This thread is about the DUF732 domain-containing protein from Rhodobacterales and a nanobody (VHH) modelled against it.

Target sequence: MPNFRTKIRKRQSLRTKTLSLALSIACAAIPATASQPVWQPAIYCAALDFARAELLAEADGGMPDWVGTTQSAEQSGRGYLRIAAEALDCPPRNVLAAYLTNARIGVRHRMETAIGYGIDPSVMALPIASEAELVCELHFDPDLLEAARAAEATDPPEALCPNTE

Starting nanobody, numbered sequentially along the chain: QVKLQESGGGLVQPGGSLRLSCASSVPLSSFITMGWYRQAPGKQRELVAGIISSGKTAYADSVKGRFTISRDDAKNTVFLQMNSLTTEDTAVYYCNAFKIVDGDWKLYWGQGTQVTVSS

The predicted pose of the binder on its target:
Amino acid sequence: MPNFRTKIRKRQSLRTKTLSLALSIACAAIPATASQPVWQPAIYCAALDFARAELLAEADGGMPDWVGTTQSAEQSGRGYLRIAAEALDCPPRNVLAAYLTNARIGVRHRMETAIGYGIDPSVMALPIASEAELVCELHFDPDLLEAARAAEATDPPEALCPNTE
Amino acid sequence: QVKLQESGGGLVQPGGSLRLSCASSVPLSSFITMGWYRQAPGKQRELVAGIISSGKTAYADSVKGRFTISRDDAKNTVFLQMNSLTTEDTAVYYCNAFKIVDGDWKLYWGQGTQVTVSS
Repeated sequence: MPNFRTKIRKRQSLRTKTLSLALSIACAAIPATASQPVWQPAIYCAALDFARAELLAEADGGMPDWVGTTQSAEQSGRGYLRIAAEALDCPPRNVLAAYLTNARIGVRHRMETAIGYGIDPSVMALPIASEAELVCELHFDPDLLEAARAAEATDPPEALCPNTE
Repeated sequence: QVKLQESGGGLVQPGGSLRLSCASSVPLSSFITMGWYRQAPGKQRELVAGIISSGKTAYADSVKGRFTISRDDAKNTVFLQMNSLTTEDTAVYYCNAFKIVDGDWKLYWGQGTQVTVSS
């Protein structure tokens, strides 16, 4: 398997791996046949994982193991941010943060909608985790995800976009 | 257009069993999450059990070991098997489902089915 950085930098476009139903919100005008930039789907999946982490931090241990932990959800979210940053050729941190903020607003809106329909916030981690599995885990290359998450387990925070070696 | 229809509620003695069904007018694979909620008089609606598209489940602590959620995709139906019922299980039980529509969540509720556990 090519390593994460070589795979991203070689083409800039990741053919077919990034299209999903939930990710089309950010890319509504993009033709289905074009190679979509991987950074928009990765940013969205990071936003889902950070929302899951926040919900798990407020839970009192009532969620099953497969939903994850605060720590595993944060690590996964940072992994998606790493994928997005590499696809964007390491943009300034404030640019990446702005993209993430916009995606998190959308996820917050979904949670507010569900609360308005009578879903208790304490169980909101279930639909978030289901969407992350369905949309994100199934649509990204599993080796890419594993490498990005492993890098986030060992790298300091300022190494989000490490120097080329 | 999505319709969820519950059935199987009724009156049962403590220690008894009931099986609730939730029939969907659309394939279950179109939902990211389905589940059962319940609401007793004067109480907030609470999650009883959930099931996601991959078949993974979650249960409220108060029903673990007594209740089982399952799905039959060929019949577009989700089930709740309720065993060892107590009076604390008396509530209206609602089927719920989440669907992604145009990048947002859309939620559907059934009309509810009454479960009464009484001597």

Every structure here, and every verdict on binding, comes from computation; nothing has been measured in a lab.

### Trial 1: D102V and L107R

Both mutations are in the CDR3 of the starting design, and together they are computed to be strongly unfavorable. L107 packs on the target's A114, Y117 and I119, a mostly greasy patch. D102 has no steady target contact. With V102 and R107 in place, the model no longer settles on a reliable placement for the binder, so there are no new contacts to read. A likely reason is that R107 brings a positive charge to a spot where an oily side chain had been packed. D102V can't be cleared, since the two were tried together. Neither mutation is kept.

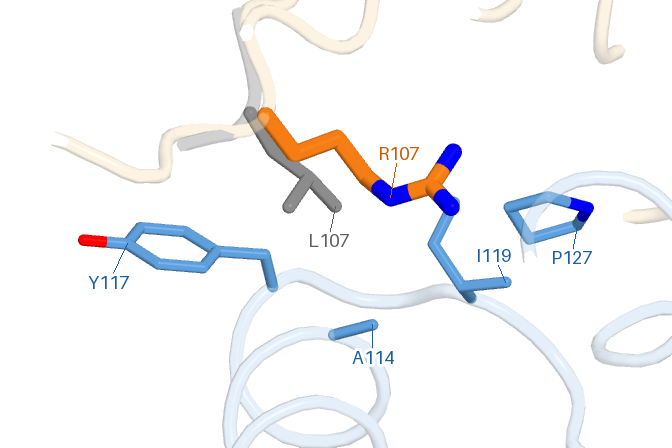
Close-up of L107R laid onto the earlier design's pose, with the old side chain in gray, the new one in orange and target residues A114, Y117, I119 and P127 in blue. These views use one predicted model apiece and draw its polar contacts as dashes; the text counts only contacts that most of the models share.

### Trial 2: A58W and L107I

This pair, again made in the starting design, is predicted to improve binding. A58, in CDR2, is a small residue touching the target's P64 and L126. W58 reaches further: it packs on M63, P64, V123 and L126, and its side chain hydrogen-bonds to the backbone of G62. I107 keeps the same three neighbors that L107 had, A114, Y117 and I119. Elsewhere, the binder's D104 gains a salt bridge with R110, and W109 now packs on G118. The larger aromatic surface at 58 probably helps, though the trial doesn't separate it from L107I. Both mutations carry forward, so the best design so far now has W58 and I107.

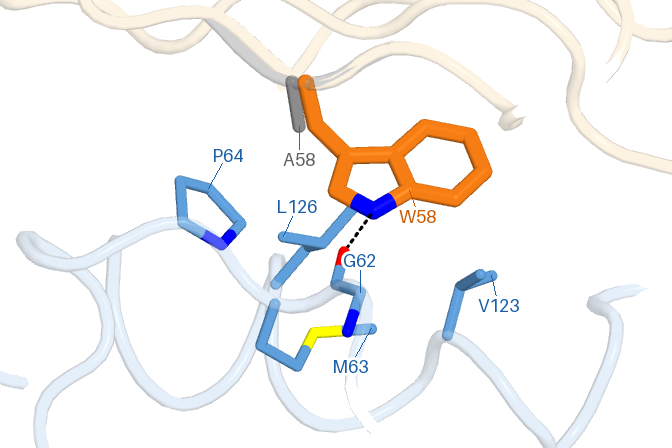
Close-up of A58W with target residues G62, M63, P64, V123 and L126.

### Trial 3: I32Y and I107L

The new pair scores far below the best design so far. I32, in CDR1, hydrogen-bonds through its backbone to the target's S130 and packs its side chain on L134. I107 sits on A114, Y117 and I119. With Y32 and L107, the model again finds no placement it can trust. Leucine at 107 was already present in the starting design, which had a readable pose, so the larger, more polar tyrosine at 32 is the likelier problem. That remains an inference. I32 and I107 stay.

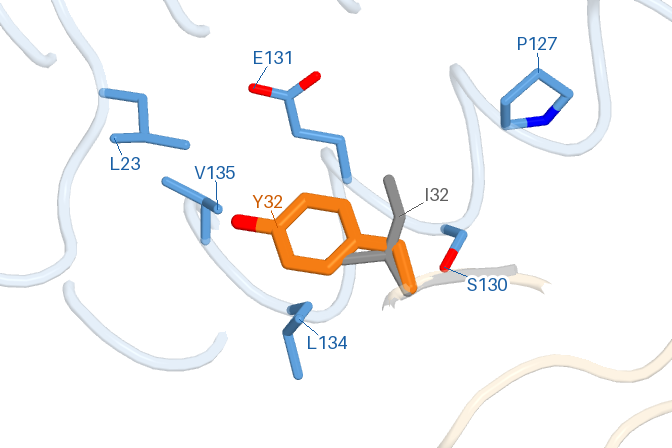
Close-up of I32Y laid onto the earlier design's pose, with target residues L23, P127, S130, E131, L134 and V135.

### Trial 4: I32G and I107L

Swapping in G32 and L107 makes a much poorer predicted binder. This time there is a pose to inspect. G32 keeps the backbone hydrogen bond to S130 but, having no side chain, loses the packing on L134. L107 still covers A114, Y117 and I119. Away from the mutations, D104 loses its salt bridge with R110 and W109 no longer packs on G118. The missing hydrophobic side chain at 32 is a reasonable suspect, but L107 and the distant losses may contribute. Neither mutation is kept.

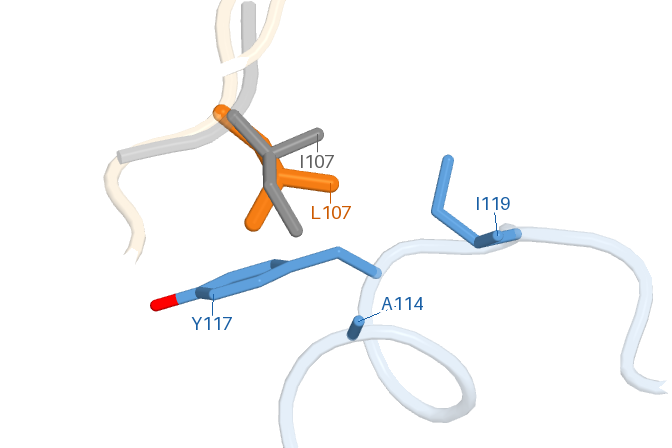
Close-up of I107L with target residues A114, Y117 and I119.

### Trial 5: G103E and I107Y

With these two CDR3 mutations, the modelled interaction gets weaker. G103 hydrogen-bonds through its backbone to the target's R110, and E103 keeps that bond while adding a contact with the target's C27. At 107 the change is a loss: I107 packs on A114, Y117 and I119, whereas Y107 packs on Y117 alone. The binder's Y37 also lets go of I119. The bulkier, more polar tyrosine seems to suit this pocket less well than isoleucine, although E103 shares the blame until tested alone. The best design so far is unchanged.

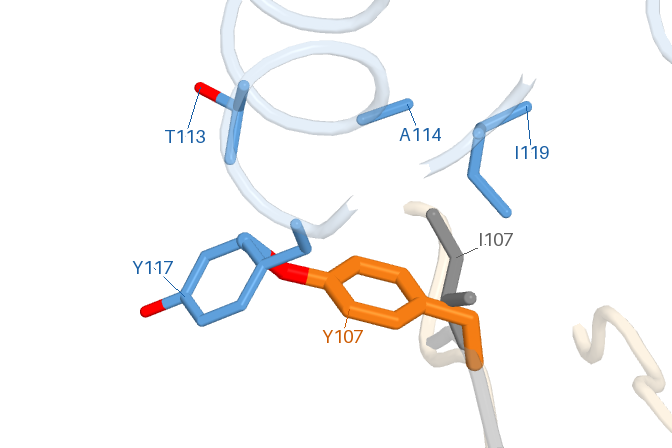
Close-up of I107Y with target residues T113, A114, Y117 and I119.

### Trial 6: K56L and G103K

K56L in CDR2 and G103K in CDR3 are together predicted to impair binding. K56 lies along the target's W66 and forms a salt bridge with E133. L56 still packs on W66, but it has no charge to offer E133. K103 preserves the backbone hydrogen bond to R110, and W58 loses its contact with M63. Losing the charge pair at 56 may matter; so may placing a second positive charge close to R110. The trial can't tell these apart, and both mutations are dropped.

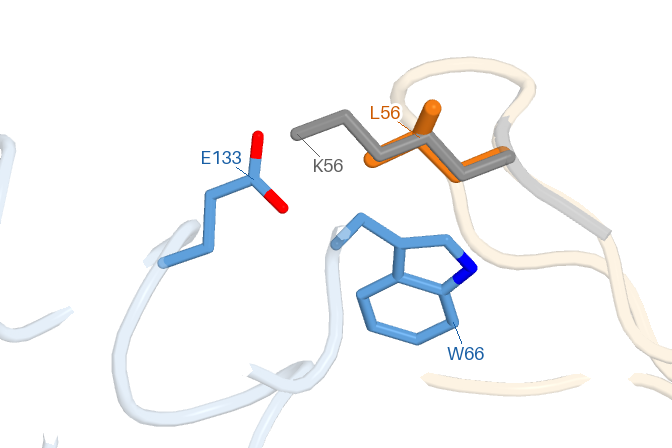
Close-up of K56L with target residues W66 and E133.

### Trial 7: G103Y and I107Q

The double mutant scores below the best design so far. Y103 makes only a marginal contact with R110, in place of the backbone hydrogen bond from G103. Q107 gains a side-chain hydrogen bond to the backbone of A114, yet of the three residues I107 packed on, only I119 remains packed. F98 picks up A114, while D104 loses its salt bridge with R110 and W109 its contact with G118. A polar side chain at 107 probably gives up more hydrophobic contact than its one hydrogen bond repays, with Y103 as a confounder. G103 and I107 remain.

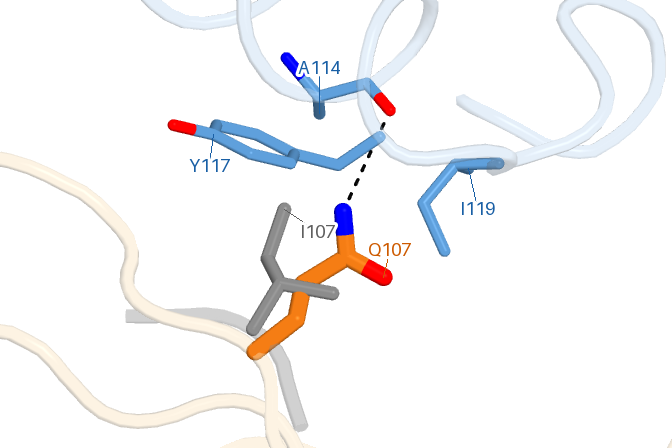
Close-up of I107Q with target residues A114, Y117 and I119.

### Trial 8: W58Y and F98I

Y58 in CDR2 and I98 in CDR3 make a better predicted binder than the best design so far. Y58 packs on the same four target residues as W58, namely M63, P64, V123 and L126, but without the hydrogen bond to the backbone of G62. I98 keeps F98's contacts with I119 and P127. T33 now packs on P127, while W105 loses M111 and W109 loses I119. That tally doesn't explain the gain: about as much is lost as won. What can be said is that both positions keep their main hydrophobic contacts with smaller side chains. Y58 and I98 both carry forward, alongside I107.

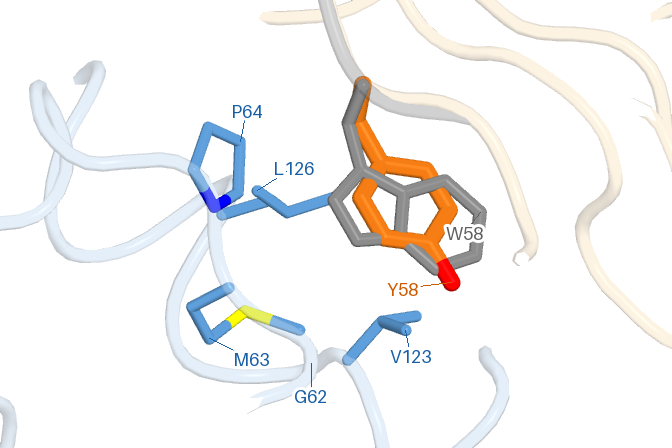
Close-up of W58Y with target residues G62, M63, P64, V123 and L126.

### Trial 9: K56H and G103F

Scores barely move with this pair, so the best design so far stays as it is. H56 still packs on W66 and replaces the salt bridge to E133 with a hydrogen bond. F103 keeps the backbone hydrogen bond to R110 that G103 makes. Y58 loses M63. Histidine is aromatic and polar, which may be why it can stand in for lysine between W66 and E133.

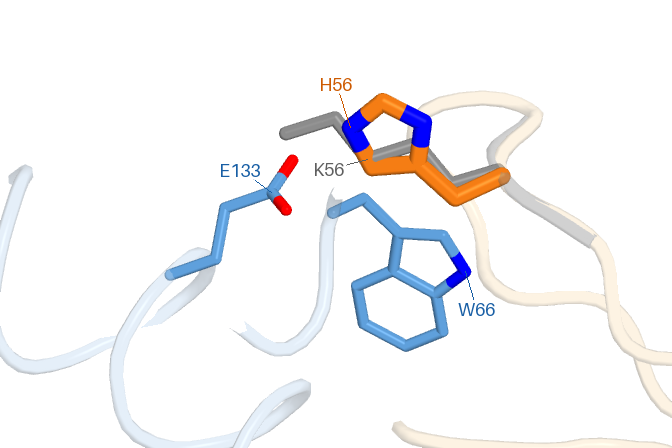
Close-up of K56H with target residues W66 and E133.

### Trial 10: I52R and I98V

Here the outcome is far worse than the best design so far. I52, in CDR2, packs on the target's W66 and S130, and I98 packs on I119 and P127. With R52 and V98, no dependable pose emerges. Valine is a mild change from isoleucine, so suspicion falls on R52, which puts a long, charged side chain where a compact hydrophobic one had fitted. Without a pose, that is only an inference. I52 and I98 are retained.

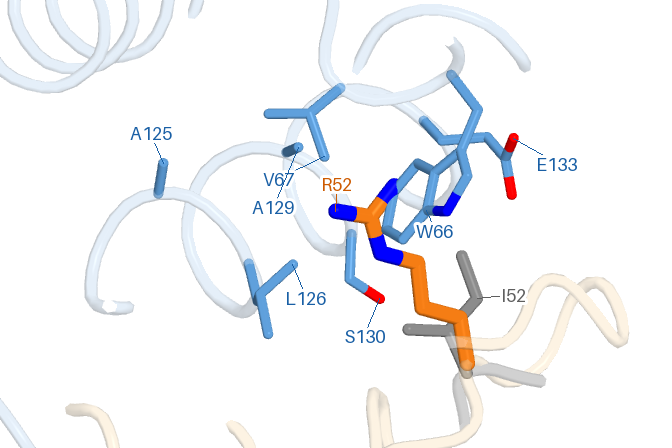
Close-up of I52R laid onto the earlier design's pose, with target residues W66, V67, A125, L126, A129, S130 and E133.

### Trial 11: T57S and Y58V

These neighboring CDR2 mutations give a poorer predicted binder. S57 keeps the backbone hydrogen bond that T57 makes to W66, so little changes there. V58 holds on to P64 and L126 but gives up M63 and V123, and T33 gains a contact with L126. The smaller, non-aromatic valine covers less of the target than tyrosine does, which is the likeliest reason for the drop, though T57S was not tested separately. T57 and Y58 stay.

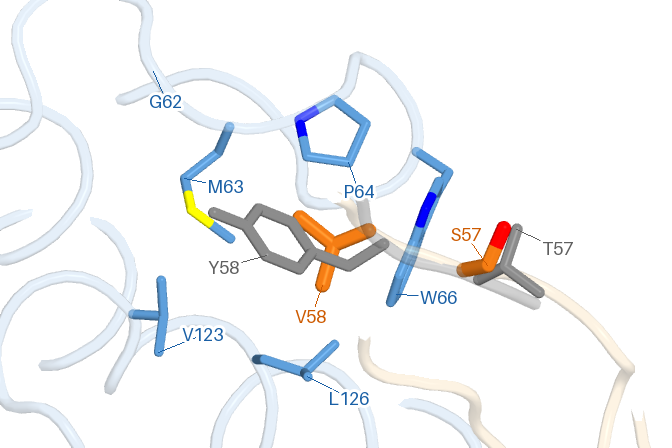
Close-up of Y58V and T57S with target residues G62, M63, P64, W66, V123 and L126.

### Trial 12: S54L and G55D

The prediction is about level with the best design so far, so neither CDR2 mutation is adopted. S54 hydrogen-bonds to the target's E133; L54 has no steady contact with the target at all. Position 55 has none either, as glycine or as aspartate. A lost hydrogen bond with no clear penalty suggests that this one contributes little to the prediction.

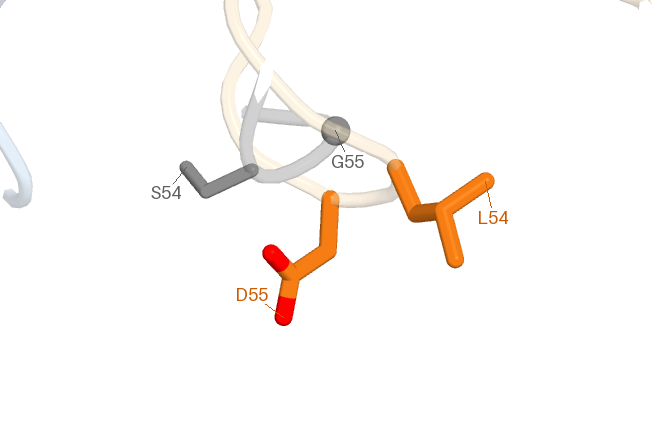
Close-up of S54L and G55D, with the old binder laid onto the new pose and no target residue close enough to be drawn.

### Trial 13: K56H and D104Q

H56 returns, now with Q104, and the modelled interaction is essentially unchanged. As before, H56 packs on W66 and hydrogen-bonds to E133, while Y58 loses M63. In CDR3, D104 forms a salt bridge with the target's R110, and the uncharged Q104 hardly contacts it. Both salt bridges are gone, yet the prediction holds, so neither looks essential in this model. The best design so far keeps K56 and D104.

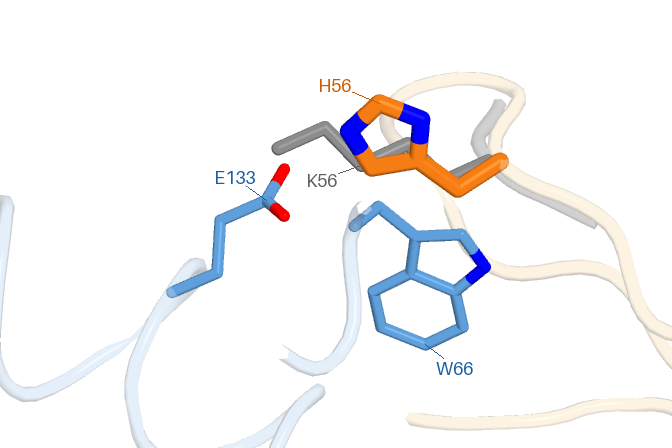
Close-up of K56H with target residues W66 and E133.

### Trial 14: Y58R and I107L

This combination is computed to be highly unfavorable. Y58 packs on M63, P64, V123 and L126, and I107 on A114, Y117 and I119. With R58 and L107, the model offers no pose worth trusting. The charged arginine is poorly matched to the hydrophobic residues around 58, which is a plausible cause, but I107L was changed at the same time. Y58 and I107 remain.

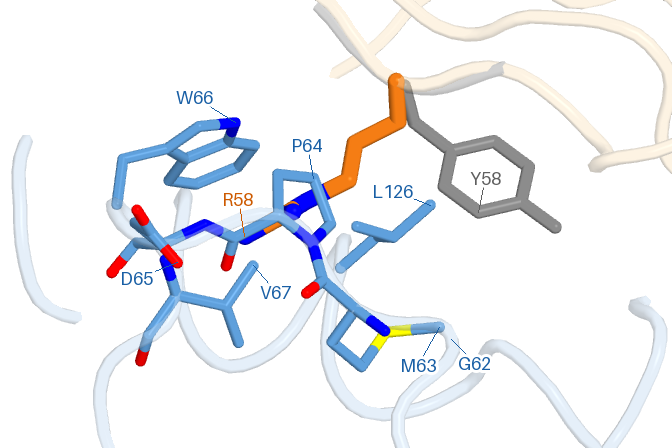
Close-up of Y58R laid onto the earlier design's pose, with target residues G62, M63, P64, D65, W66, V67 and L126.

### Trial 15: S53L and S54L

Two adjacent leucines in CDR2 leave the prediction roughly where it was. S53 only grazes the target's L134, and L53 packs on it properly. L54 exchanges the hydrogen bond to E133 for packing on E133 and L134. The extra hydrophobic contact brings no clear benefit, and the contacts don't say why. Both serines stay.

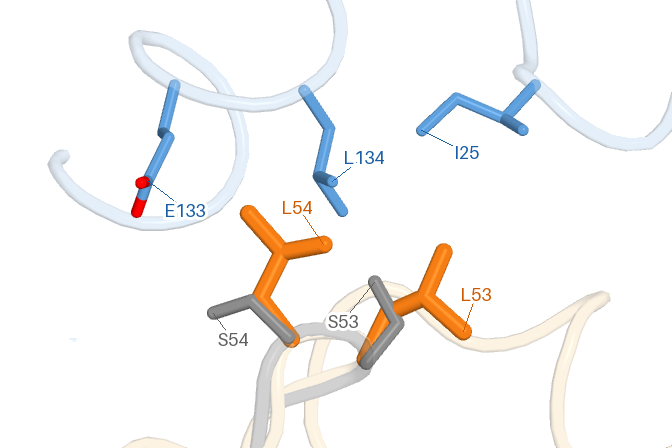
Close-up of S54L and S53L with target residues I25, E133 and L134.

### Trial 16: D104W and W105V

Moving the tryptophan one place along CDR3 is predicted to impair binding. W105 packs on R110, A114, M124, P127 and I128 and hydrogen-bonds to E131. V105 touches only T113, and W104 finds no steady contact, so D104's salt bridge with R110 goes too. I32 gains P127 while T33 loses it. Valine is probably too small to replace what W105 covers. D104 and W105 are kept.

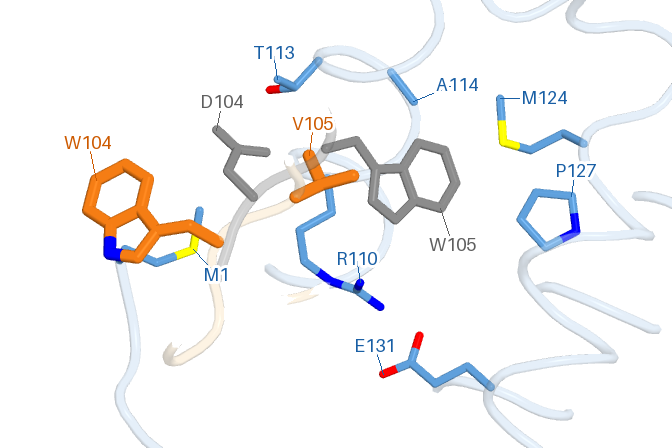
Close-up of W105V and D104W with target residues M1, R110, T113, A114, M124, P127 and E131.

### Trial 17: K56H and D102N

Once more the result is about the same as the best design so far. H56 packs on W66, this time without a hydrogen bond to E133. D102 has no steady target contact, and N102 has none either. The prediction seems to tolerate histidine at 56 even when its polar link to E133 is absent. Neither mutation is carried forward.

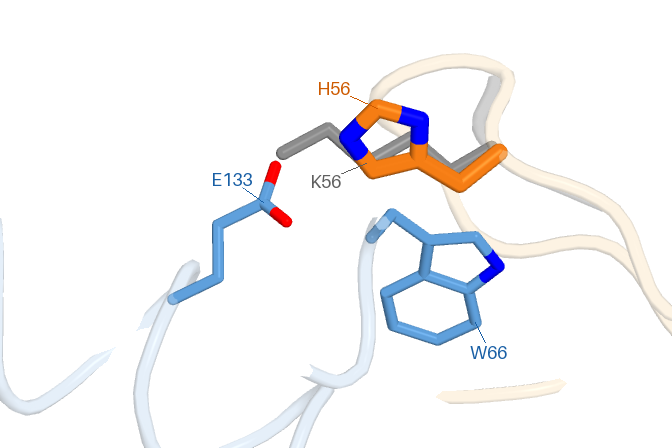
Close-up of K56H with target residues W66 and E133.

### Trial 18: T57W and W105Q

The final pair scores far below the best design so far. W57 keeps the backbone hydrogen bond to W66. Q105, however, retains only R110 from W105's broad set of contacts, and the hydrogen bond to E131 is lost. The whole pose shifts: Y37 loses its contacts with D120, Y58 loses V123, and W109 gains Y117 and I119. Losing the large aromatic side chain at 105 is a likely contributor, but bulky W57 may also play a part. Both mutations are rejected.

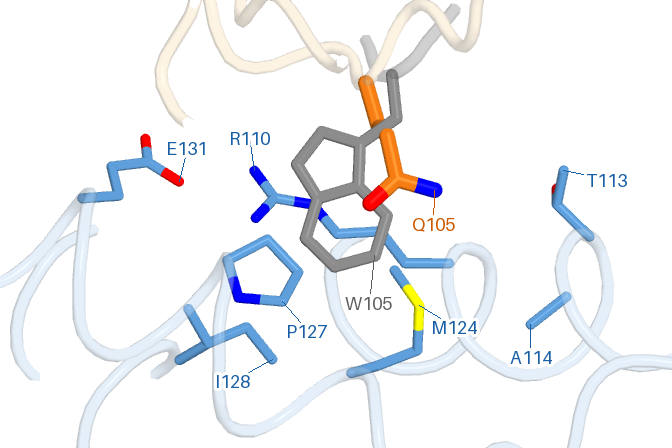
Close-up of W105Q with target residues R110, T113, A114, M124, P127, I128 and E131.

### Where the design ends up

The overall best is the design from trial 8. It differs from the start by A58Y, F98I and L107I, and it scores far above it, with a confidently predicted interface.

Final sequence: QVKLQESGGGLVQPGGSLRLSCASSVPLSSFITMGWYRQAPGKQRELVAGIISSGKTYYADSVKGRFTISRDDAKNTVFLQMNSLTTEDTAVYYCNAIKIVDGDWKIYWGQGTQVTVSS

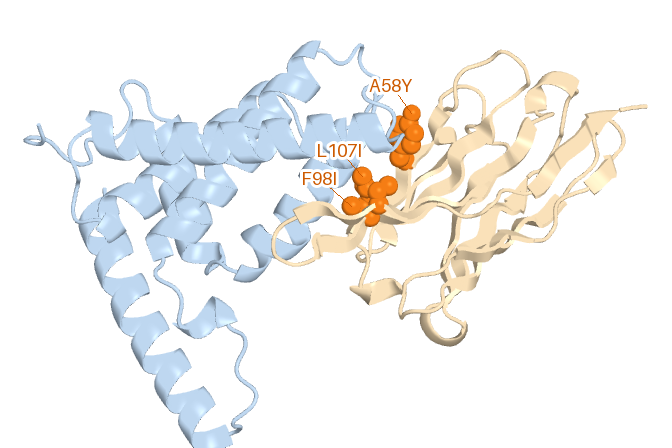
The whole final complex, with the target in pale blue, the binder in pale orange and the side chains that differ from the start as orange spheres.

### What this target wants from a binder

The predictions favor a hydrophobic core with a few polar contacts around it. In CDR3, W105 appears to be a main anchor, spanning R110, A114, M124, P127 and I128; both replacements, valine and glutamine, came with losses, though each had a partner mutation. Position 107 favors a compact aliphatic side chain against A114, Y117 and I119. Isoleucine is the choice in the best design, and leucine makes the same contacts, while arginine, tyrosine and glutamine all appeared in weaker combinations. Position 98 accepts isoleucine against I119 and P127.

In CDR2, position 58 favors a broad aromatic residue over M63, P64, V123 and L126: tryptophan and then tyrosine appear in the improved designs, while valine and arginine appear in poorer ones. I52, against W66 and S130, and I32, against L134, look best left as they are. Arginine at 52 and either tyrosine or glycine at 32 came with large predicted losses.

The polar contacts look more forgiving. Position 56 should pack on W66, and either lysine or histidine seems acceptable there; leucine did worse, but alongside G103K. The links from S54 to E133 and from D104 to R110 can be lost without a clear penalty in some combinations. The main thing to avoid is a charged side chain in the hydrophobic contacts at 52, 58 or 107. Since every trial changed two residues at once, single mutations would be the best next check on each of these lessons.